User: A glutamate on one of the target's helices stands out, with both a phenylalanine and a tyrosine from the starting nanobody resting against it. The target is a peptidoglycan-binding protein from Burkholderiales, possibly just one domain.

Target sequence: MATQKTGFQKWQDGISKAARDAKWDSWDCEIRSAVNEFNRHLADTPGYTELDWRLVKAMVWTETGAEHREWARKPMQIGVAGDPGLAALLSGNEGGDLILPSTWKKRLTSGSARTIPNHNIRAGIGYLLMRMANFEYRHVADSEPEHGGRAFHRQRRSQRVIAGWRRFSTDTIAKRYNGGGDPNYASKLDFALEVMRGRVEAVCEQ

Starting nanobody: QVQLVESGGGLVQVGGSLRLSCVVSGSDFSLAIVGWYRQAPGKRREMVADIYIFDVTEYAGSVKGRFTISRDNAKKTSYLQMNNVKPEDTGVYYCRLAFYDVYWGQGTQVTVSS

Here is the predicted structure of the unmutated complex.
Amino acid sequence: MATQKTGFQKWQDGISKAARDAKWDSWDCEIRSAVNEFNRHLADTPGYTELDWRLVKAMVWTETGAEHREWARKPMQIGVAGDPGLAALLSGNEGGDLILPSTWKKRLTSGSARTIPNHNIRAGIGYLLMRMANFEYRHVADSEPEHGGRAFHRQRRSQRVIAGWRRFSTDTIAKRYNGGGDPNYASKLDFALEVMRGRVEAVCEQ
Amino acid sequence: QVQLVESGGGLVQVGGSLRLSCVVSGSDFSLAIVGWYRQAPGKRREMVADIYIFDVTEYAGSVKGRFTISRDNAKKTSYLQMNNVKPEDTGVYYCRLAFYDVYWGQGTQVTVSS
């Protein structure tokens, strides 16, 4: 029987300890607020099932650990060196413009998401949801016909729409959010979610 | 409304010390980033120091070891202790609070003289 713990087992012990310490619940109300903003924004998209704020908290713990100083700075780790996800989210080229609530499209910049924890949380959720959405391109109505009753020109335009959603499984999130950089990512999410199971949620003031 | 009021600026001799204060009126001080930025004439505004939740700090390399940021959550006040000041520390120092939006104070002048 092994008497030494693996790095993953040490991480598990840290998360179990953090779950009993209210200090590490300090982002809970901001995470819940952020998740609610996205759920409201996306509610009418085809097949949308509400994102669980506890999944996002599990991602924060997986990304930074409960004991790391980056928990305070970049809770979702979007925009760190070597991670193109923030640029992809903000580019408008991958569907981020459909995913981000309108108030956050105006607020989020590359700089703000890297330096303001509330912006990092929302950028992280936005990137997650962008990666979980299924996009399609569909015809939209042509421009209004030329005035004067002459020959009308029909111009084809296509518009990106959200056509559906991938299932929020820990394996899919590990693949699409983390990109395979941490082979234990899905297992960490599963463990963090189990640790949170049945815990009483704090009341958040509005 | 969130308001930021800086104080403590002025003239200081090279190698001397100065303490800046920023009183914040508004909610969520303890969860916000509170920081100090500075702008020298003809230069861009640059970060000097930020303090995050649980007093996690970050400093510009040019001030590390000489300046210390702190805060008192009960008084909703941030402090910048400037020690061993150099001529390049001259500029207008701005308090910054960032939570959902970014708020700035009006600035306080620091002038380092020989």
């Amino acid at each position: 029987m092994a008497t030494q713990k693996t790095g993953f087992q040490k991480w598990q012990d840290g998360i179990s300890k953090a779950a009993r310490d209210a200090k590490w619940d300090s982002w809970d109300c901001e995470i819940r607020s952020a998740v609610n903003e996205f759920n409201r924004h996306l509610a009418d998209t085809p097949g949308y099932t509400e994102l669980d704020w506890r999944l996002v908290k599990a991602m924060v713990w997986t990304e930074t650990g409960a004991e790391h100083r980056e928990w305070a700075r970049k809770p979702m780790q979007i925009g760190v060196a070597g991670d193109p996800g923030l640029a992809a989210l903000l580019s408008g080229n991958e569907g981020g413009d459909l995913i981000l609530p309108s108030t956050w499209k105006k607020r989020l910049t590359s700089g703000s998401a890297r330096t303001i924890p509330n912006h990092n949380i929302r950028a992280g959720i936005g990137y997650l949801l962008m990666r979980m959405a299924n996009f399609e391109y569909r015809h939209v109505a042509d421009s209004e016909p030329e005035h004067g009753g002459r020959a009308f020109h029909r111009q084809r335009r296509s518009q990106r729409v959200i056509a559906g959603w991938r299932r929020f499984s820990t394996d899919t999130i590990a693949k699409r959010y983390n990109g395979g950089g941490d082979p234990n990512y899905a297992s960490k999410l599963d463990f963090a979610l189990e640790v949170m199971r049945g815990r009483v949620e704090a009341v958040c003031e509005q | 409304q969130v308001q930021l009021v800086e104080s403590g600026g002025g003239l200081v001799q090279v190698g001397g010390s100065l303490r800046l204060s920023c009183v914040v009126s508004g909610s969520d001080f303890s969860l916000a980033i509170v920081g100090w930025y500075r702008q020298a004439p003809g230069k861009r505004r640059e970060m000097v120091a930020d303090i995050y939740i649980f007093d996690v700090t970050e400093y510009a390399g040019s001030v590390k070891g000489r300046f210390t940021i702190s805060r008192d959550n009960a008084k909703k006040t941030s402090y910048l202790q400037m020690n061993n000041v150099k001529p390049e520390d001259t500029g207008v120092y701005y308090c910054r609070l960032a939570f959902y939006d970014v708020y700035w104070g009006q600035g306080t002048q620091v002038t380092v003289s020989s």

How does this binder sit?

Model: The structures and binding outcomes here are all computed, not measured. Numbering is sequential along each chain, not by an antibody scheme. That glutamate is the target's Glu30, in a mostly helical site. The binder's CDR3 meets it and reaches Trp104, Arg107 and Ile116, while CDR2 covers Lys23 and the stretch from Arg69 to Arg73.

User: The first trial puts tyrosine in place of Glu58, a CDR2 residue forming a salt bridge with the target's Arg73. Is predicted binding increased, decreased or unchanged?

Model: Increased. Tyr58 lies against the target's Arg69 and Arg73 and hydrogen-bonds to Glu70. A broad ring probably gains more from those long arginine side chains than the salt bridge provides. This becomes the best design so far, and each trial builds on whichever design holds that place.

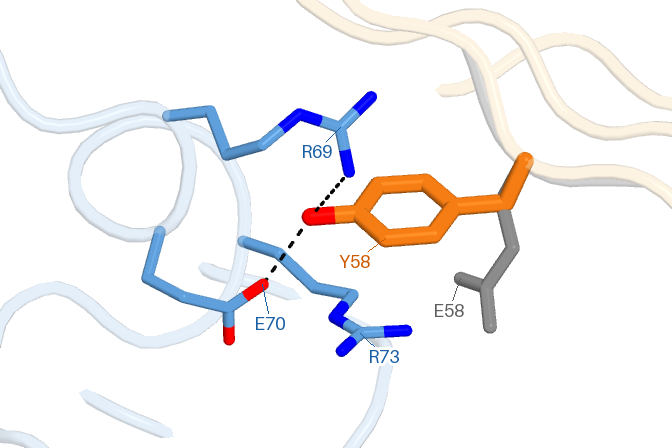
Tyrosine (orange) in place of Glu58 (gray), with the target's Arg69, Glu70 and Arg73 in blue. Dashes in these pictures mark polar contacts in a single prediction; the text counts only contacts that most of the models share.

User: Phe99 in CDR3 rests on the target's Glu30. Does tyrosine in place of Phe99 leave predicted binding better or worse than in the best design so far?

Model: Worse, so phenylalanine stays. Tyr99 hydrogen-bonds to Glu30 and, through backbone, to Asn118, while the binder's Phe54 loses touch with the target's Trp24. The new bonds may not repay the cost of taking polar groups out of water.

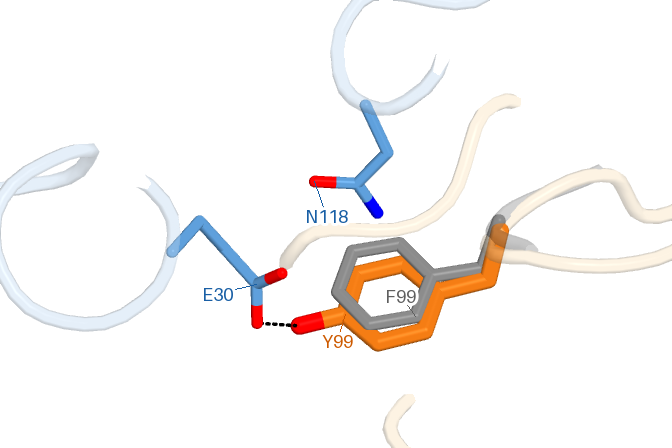
Tyrosine in place of Phe99, with the target's Glu30 and Asn118.

User: Take alanine in place of Val56 together with serine in place of Asp101. Val56 touches the target's Arg69 and Ala72, and Asp101 forms a salt bridge with Arg107. Is this a stronger binder?

Model: No, it is predicted to be far weaker, with no reliable pose, and both mutations are dropped. Lost packing in CDR2, the lost charge pair in CDR3, or both could be responsible.

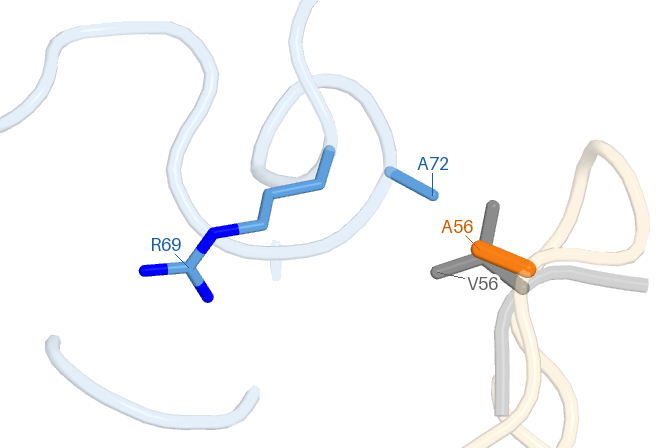
Alanine in place of Val56, with the target's Arg69 and Ala72.

User: Ala98 in CDR3 sits against the target's Ile116. What does asparagine in place of Ala98 do to binding?

Model: It is predicted to weaken binding greatly, and the binder finds no convincing placement. A larger, polar amide probably fits poorly where a methyl group meets a hydrophobic side chain. Alanine stays.

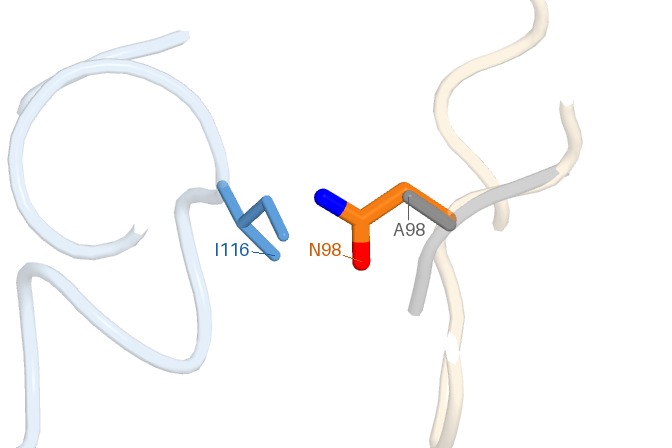
Asparagine in place of Ala98, laid onto the earlier design's pose beside the target's Ile116.

User: Tyr58 contacts the target's Arg69, Glu70 and Arg73. Is valine in place of Tyr58 a favourable change?

Model: No, the prediction is strongly unfavourable. Val58 only grazes Arg73. The binder's Leu31 gains contact with Glu30 and Ile53 with Trp27, but Tyr52 leaves Pro117, Phe54 leaves Trp24 and Val56 leaves Arg69. Valine seems too short to span the arginines, and the surrounding interface shifts. Tyrosine is kept.

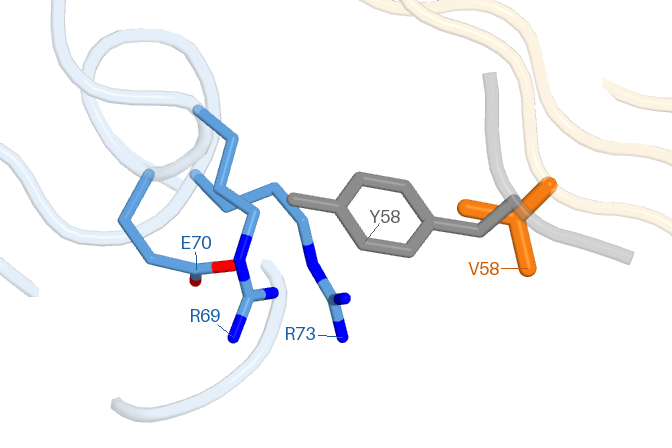
Valine in place of Tyr58, with the target's Arg69, Glu70 and Arg73.

User: Phe54 in CDR2 nestles against the target's Lys23, Trp24 and Trp71. How would you classify predicted binding with arginine in place of Phe54?

Model: Sharply decreased, with no dependable pose. Arginine would bring a positive charge next to Lys23 and into a largely hydrophobic patch, which likely explains the loss. Phe54 remains.

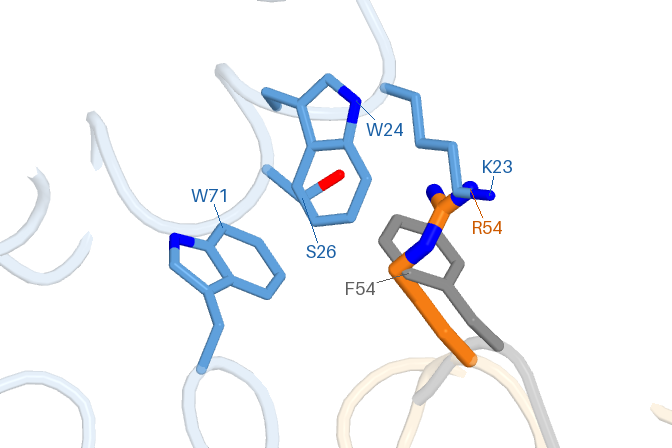
Arginine in place of Phe54, laid onto the earlier design's pose near the target's Lys23, Trp24, Ser26 and Trp71.

User: Tell me whether proline in place of Val56, which touches the target's Arg69 and Ala72, leaves binding better or worse.

Model: Far worse in the prediction, which settles on no clear pose. Proline restricts the backbone and removes its amide hydrogen, so it may distort CDR2 just where the neighbouring Thr57 makes a backbone hydrogen bond to the target's Arg69. Valine stays.

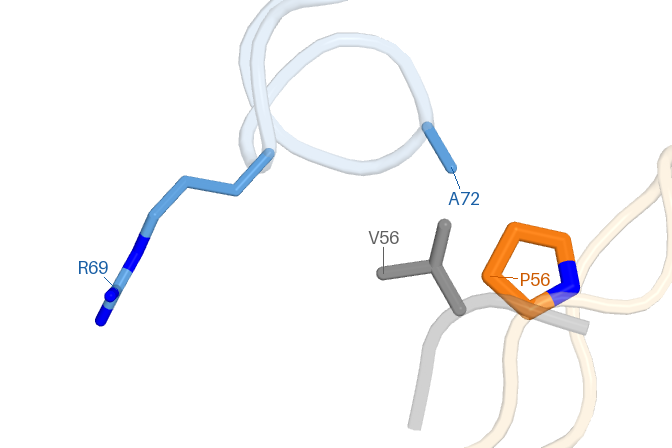
Proline in place of Val56, with the target's Arg69 and Ala72.

User: Consider proline in place of Ile53 plus leucine in place of Tyr58. Ile53 leans on the target's Trp71 and Ala72, and Tyr58 on Arg69, Glu70 and Arg73. Does this variant bind more strongly?

Model: No, it is expected to bind much more weakly, and its placement is uncertain. Proline could bend the loop and leucine lacks the flat ring, but their effects cannot be separated. Neither is kept.

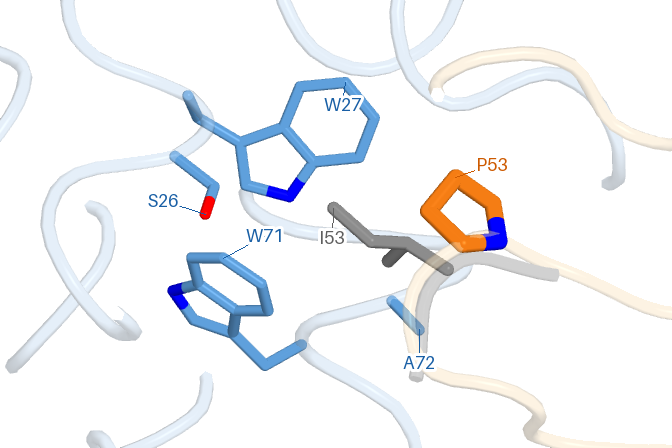
Proline in place of Ile53, laid onto the earlier design's pose near the target's Ser26, Trp27, Trp71 and Ala72.

User: What happens with glutamine in place of Ile53 and isoleucine in place of Ala98? The original residues touch the target's Trp71 and Ala72, and its Ile116, respectively.

Model: Predicted binding weakens greatly, and no trustworthy pose emerges. Glutamine makes a hydrophobic contact polar, while isoleucine may crowd Ile116. Either could do the damage, and both are discarded.

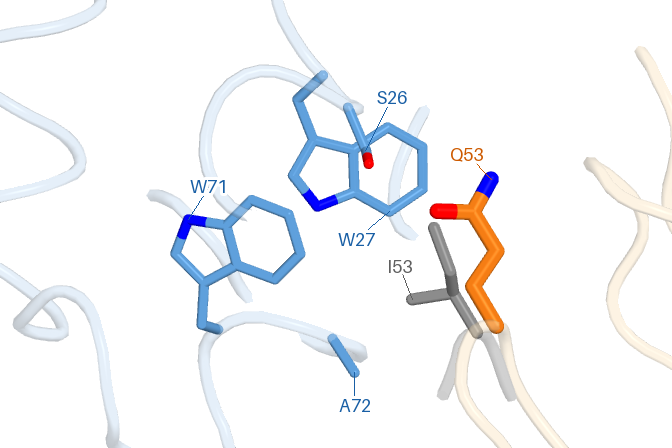
Glutamine in place of Ile53, laid onto the earlier design's pose near the target's Ser26, Trp27, Trp71 and Ala72.

User: The binder's Asp28 and Ser30, in CDR1, have no lasting contact with the target. Is asparagine in place of Asp28 with arginine in place of Ser30 favourable?

Model: Yes, it is predicted to be favourable, and the pair joins the best design so far. Neither new residue holds a contact with the target, and the binder's Phe54 loses Trp24, so the contacts do not explain the gain. Loop shape or the more positive charge might contribute, but neither mutation can be credited alone.

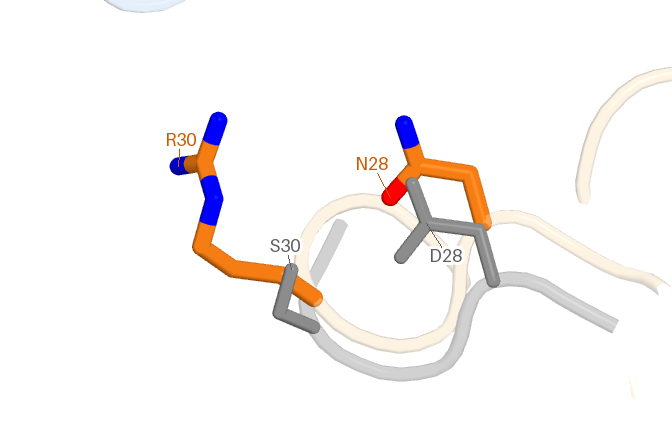
Arginine in place of Ser30 and asparagine in place of Asp28, with no target residue close enough to draw.

User: Thr57 in CDR2 makes a backbone hydrogen bond to the target's Arg69. With tyrosine in place of Thr57, is predicted binding increased, decreased or unchanged?

Model: Greatly decreased. Tyr57 hardly reaches Arg69, and the hydrogen bond is gone. Threonine's branched side chain favours an extended backbone, so it may hold this stretch in the shape the bond needs. It is retained.

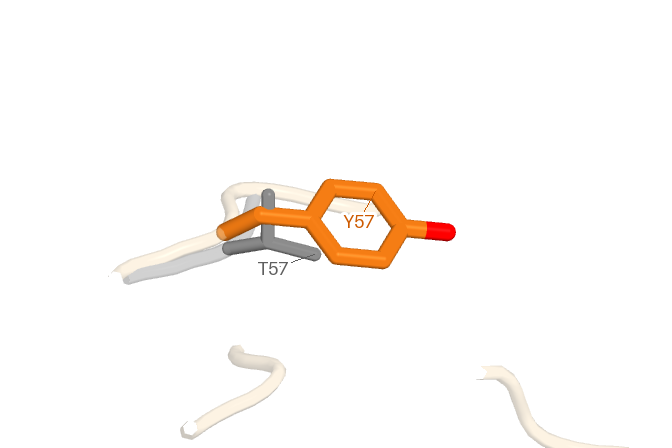
Tyrosine in place of Thr57, with no target residue close enough to draw.

User: Ile33 in CDR1 touches the target's Ile116 and Pro117. Does valine in place of Ile33 leave binding better or worse?

Model: Better, by the prediction, and Val33 is carried forward. It keeps Pro117 but gives up Ile116. Less contact is no obvious reason for a gain, though a shorter side chain may let the binder settle more comfortably against this part of the target.

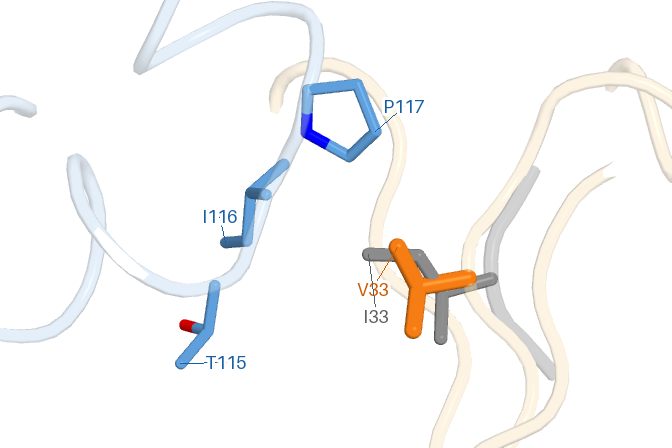
Valine in place of Ile33, with the target's Thr115, Ile116 and Pro117.

User: Phe54 now touches the target's Lys23 and Trp71. Does valine in place of Phe54 make a stronger binder?

Model: No, it is predicted to bind about as well. Val54 keeps those contacts and adds Trp24, while the binder's Ile53 picks up Trp27. Given the arginine result, this patch seems to need hydrophobic character more than a ring. With no clear gain, Phe54 stays.

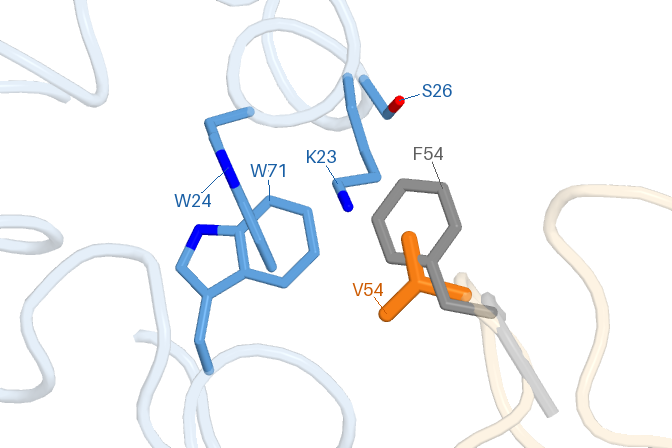
Valine in place of Phe54, with the target's Lys23, Trp24, Ser26 and Trp71.

User: Ala98 meets the target's Ile116, and Phe99 its Glu30. What do lysine in place of Ala98 and glutamine in place of Phe99 do together?

Model: They weaken predicted binding severely and are dropped. Lys98 still touches Ile116, but Gln99 trades the Glu30 contact for a backbone hydrogen bond to His119. The binder's Ile53 gains Trp27 and Phe54 gains Ser26, while Leu31 loses Trp27 and Thr57 loses its bond to Arg69. Crowding at position 98 or the missing ring at 99 could each shift the binder.

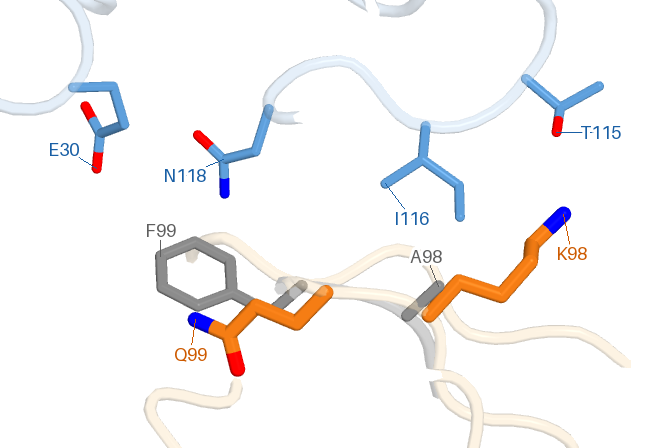
Glutamine in place of Phe99 and lysine in place of Ala98, with the target's Glu30, Thr115, Ile116 and Asn118.

User: Arg96, at the base of CDR3, just brushes the target's Ile116. Is aspartate in place of Arg96 favourable?

Model: No, it is predicted to be unfavourable, so arginine stays. Asp96 makes no stable contact with the target. Losing so faint a touch explains little, and the charge reversal may instead disturb the support of CDR3.

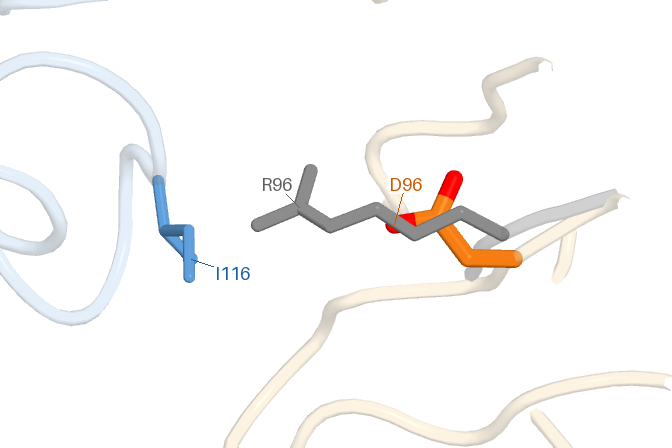
Aspartate in place of Arg96, with the target's Ile116.

User: Tyr58 currently hydrogen-bonds to the target's Glu70 and lies against Arg73. Classify the predicted effect of phenylalanine in place of Tyr58.

Model: Essentially unchanged, and tyrosine is kept. Phe58 cannot make the Glu70 bond, but it rests on Arg69 and Arg73. Alongside the glutamate and valine results, this suggests the ring matters more than the hydroxyl.

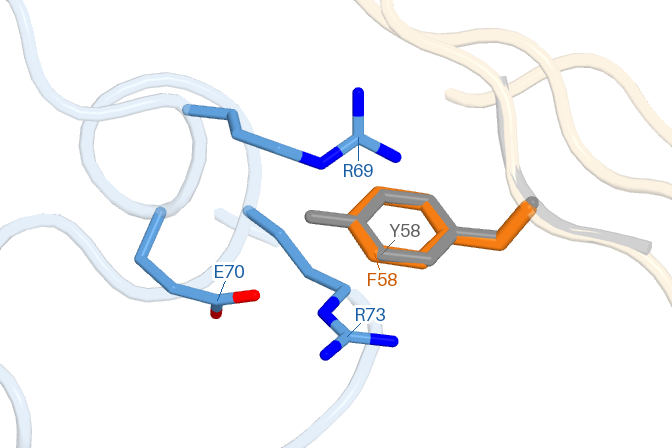
Phenylalanine in place of Tyr58, with the target's Arg69, Glu70 and Arg73.

User: Is binding better or worse with leucine in place of Phe54, which touches the target's Lys23 and Trp71?

Model: Neither; predicted binding looks about equal, and Phe54 remains. Like valine, Leu54 contacts Lys23, Trp24 and Trp71, and the binder's Ile53 gains Trp27. The patch appears to accept hydrophobic side chains of different sizes.

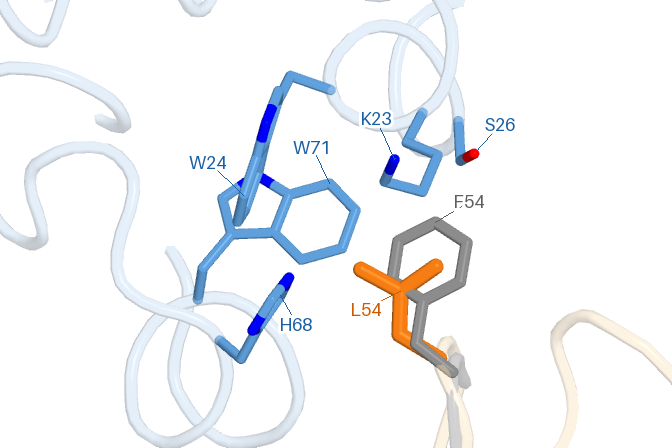
Leucine in place of Phe54, with the target's Lys23, Trp24, Ser26, His68 and Trp71.

User: Which design is best overall?

Model: The one combining Asn28, Arg30, Val33 and Tyr58. It is predicted to bind far better than the start, with a confidently modelled interface.

Its sequence is: QVQLVESGGGLVQVGGSLRLSCVVSGSNFRLAVVGWYRQAPGKRREMVADIYIFDVTYYAGSVKGRFTISRDNAKKTSYLQMNNVKPEDTGVYYCRLAFYDVYWGQGTQVTVSS

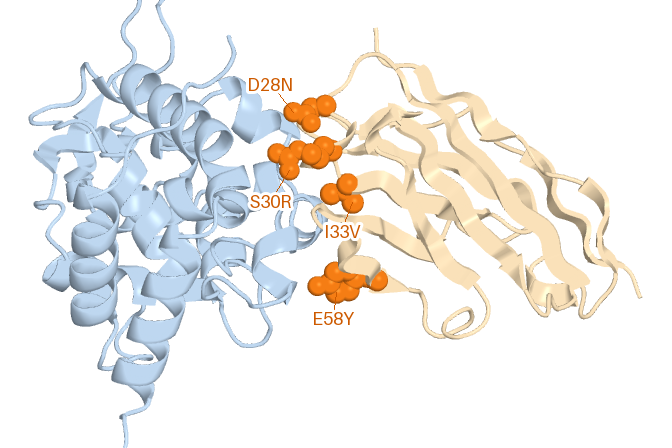
The whole final complex, with the target pale blue, the binder pale orange and side chains that differ from the start as orange spheres.

User: What does this target want from a binder?

Model: In CDR2, the predictions favour an aromatic ring at 58 against the target's Arg73, and an aromatic or aliphatic hydrophobic residue at 54 against Lys23 and Trp71. They favour keeping Val56 and Thr57 beside Arg69. Ile53 and Tyr52 complete this face at Ala72, with Tyr52 also reaching Thr115 and Pro117.

In CDR3, they favour a small alanine at 98 against the target's Ile116, phenylalanine at 99 against Glu30, and arginine at 96. Tyr100 hydrogen-bonds to Glu30 and His119, and Asp101 pairs with Arg107, though neither binder residue is changed on its own in any trial. In CDR1, valine suits the target's Pro117 better than isoleucine does, and Asn28 with Arg30 helps for reasons that remain unclear.

The predictions argue against arginine at 54, proline at 56, tyrosine at 57 or 99, valine at 58, asparagine at 98 and aspartate at 96. Overall, they favour well-fitted nonpolar surfaces and undisturbed loops over extra hydrogen bonds.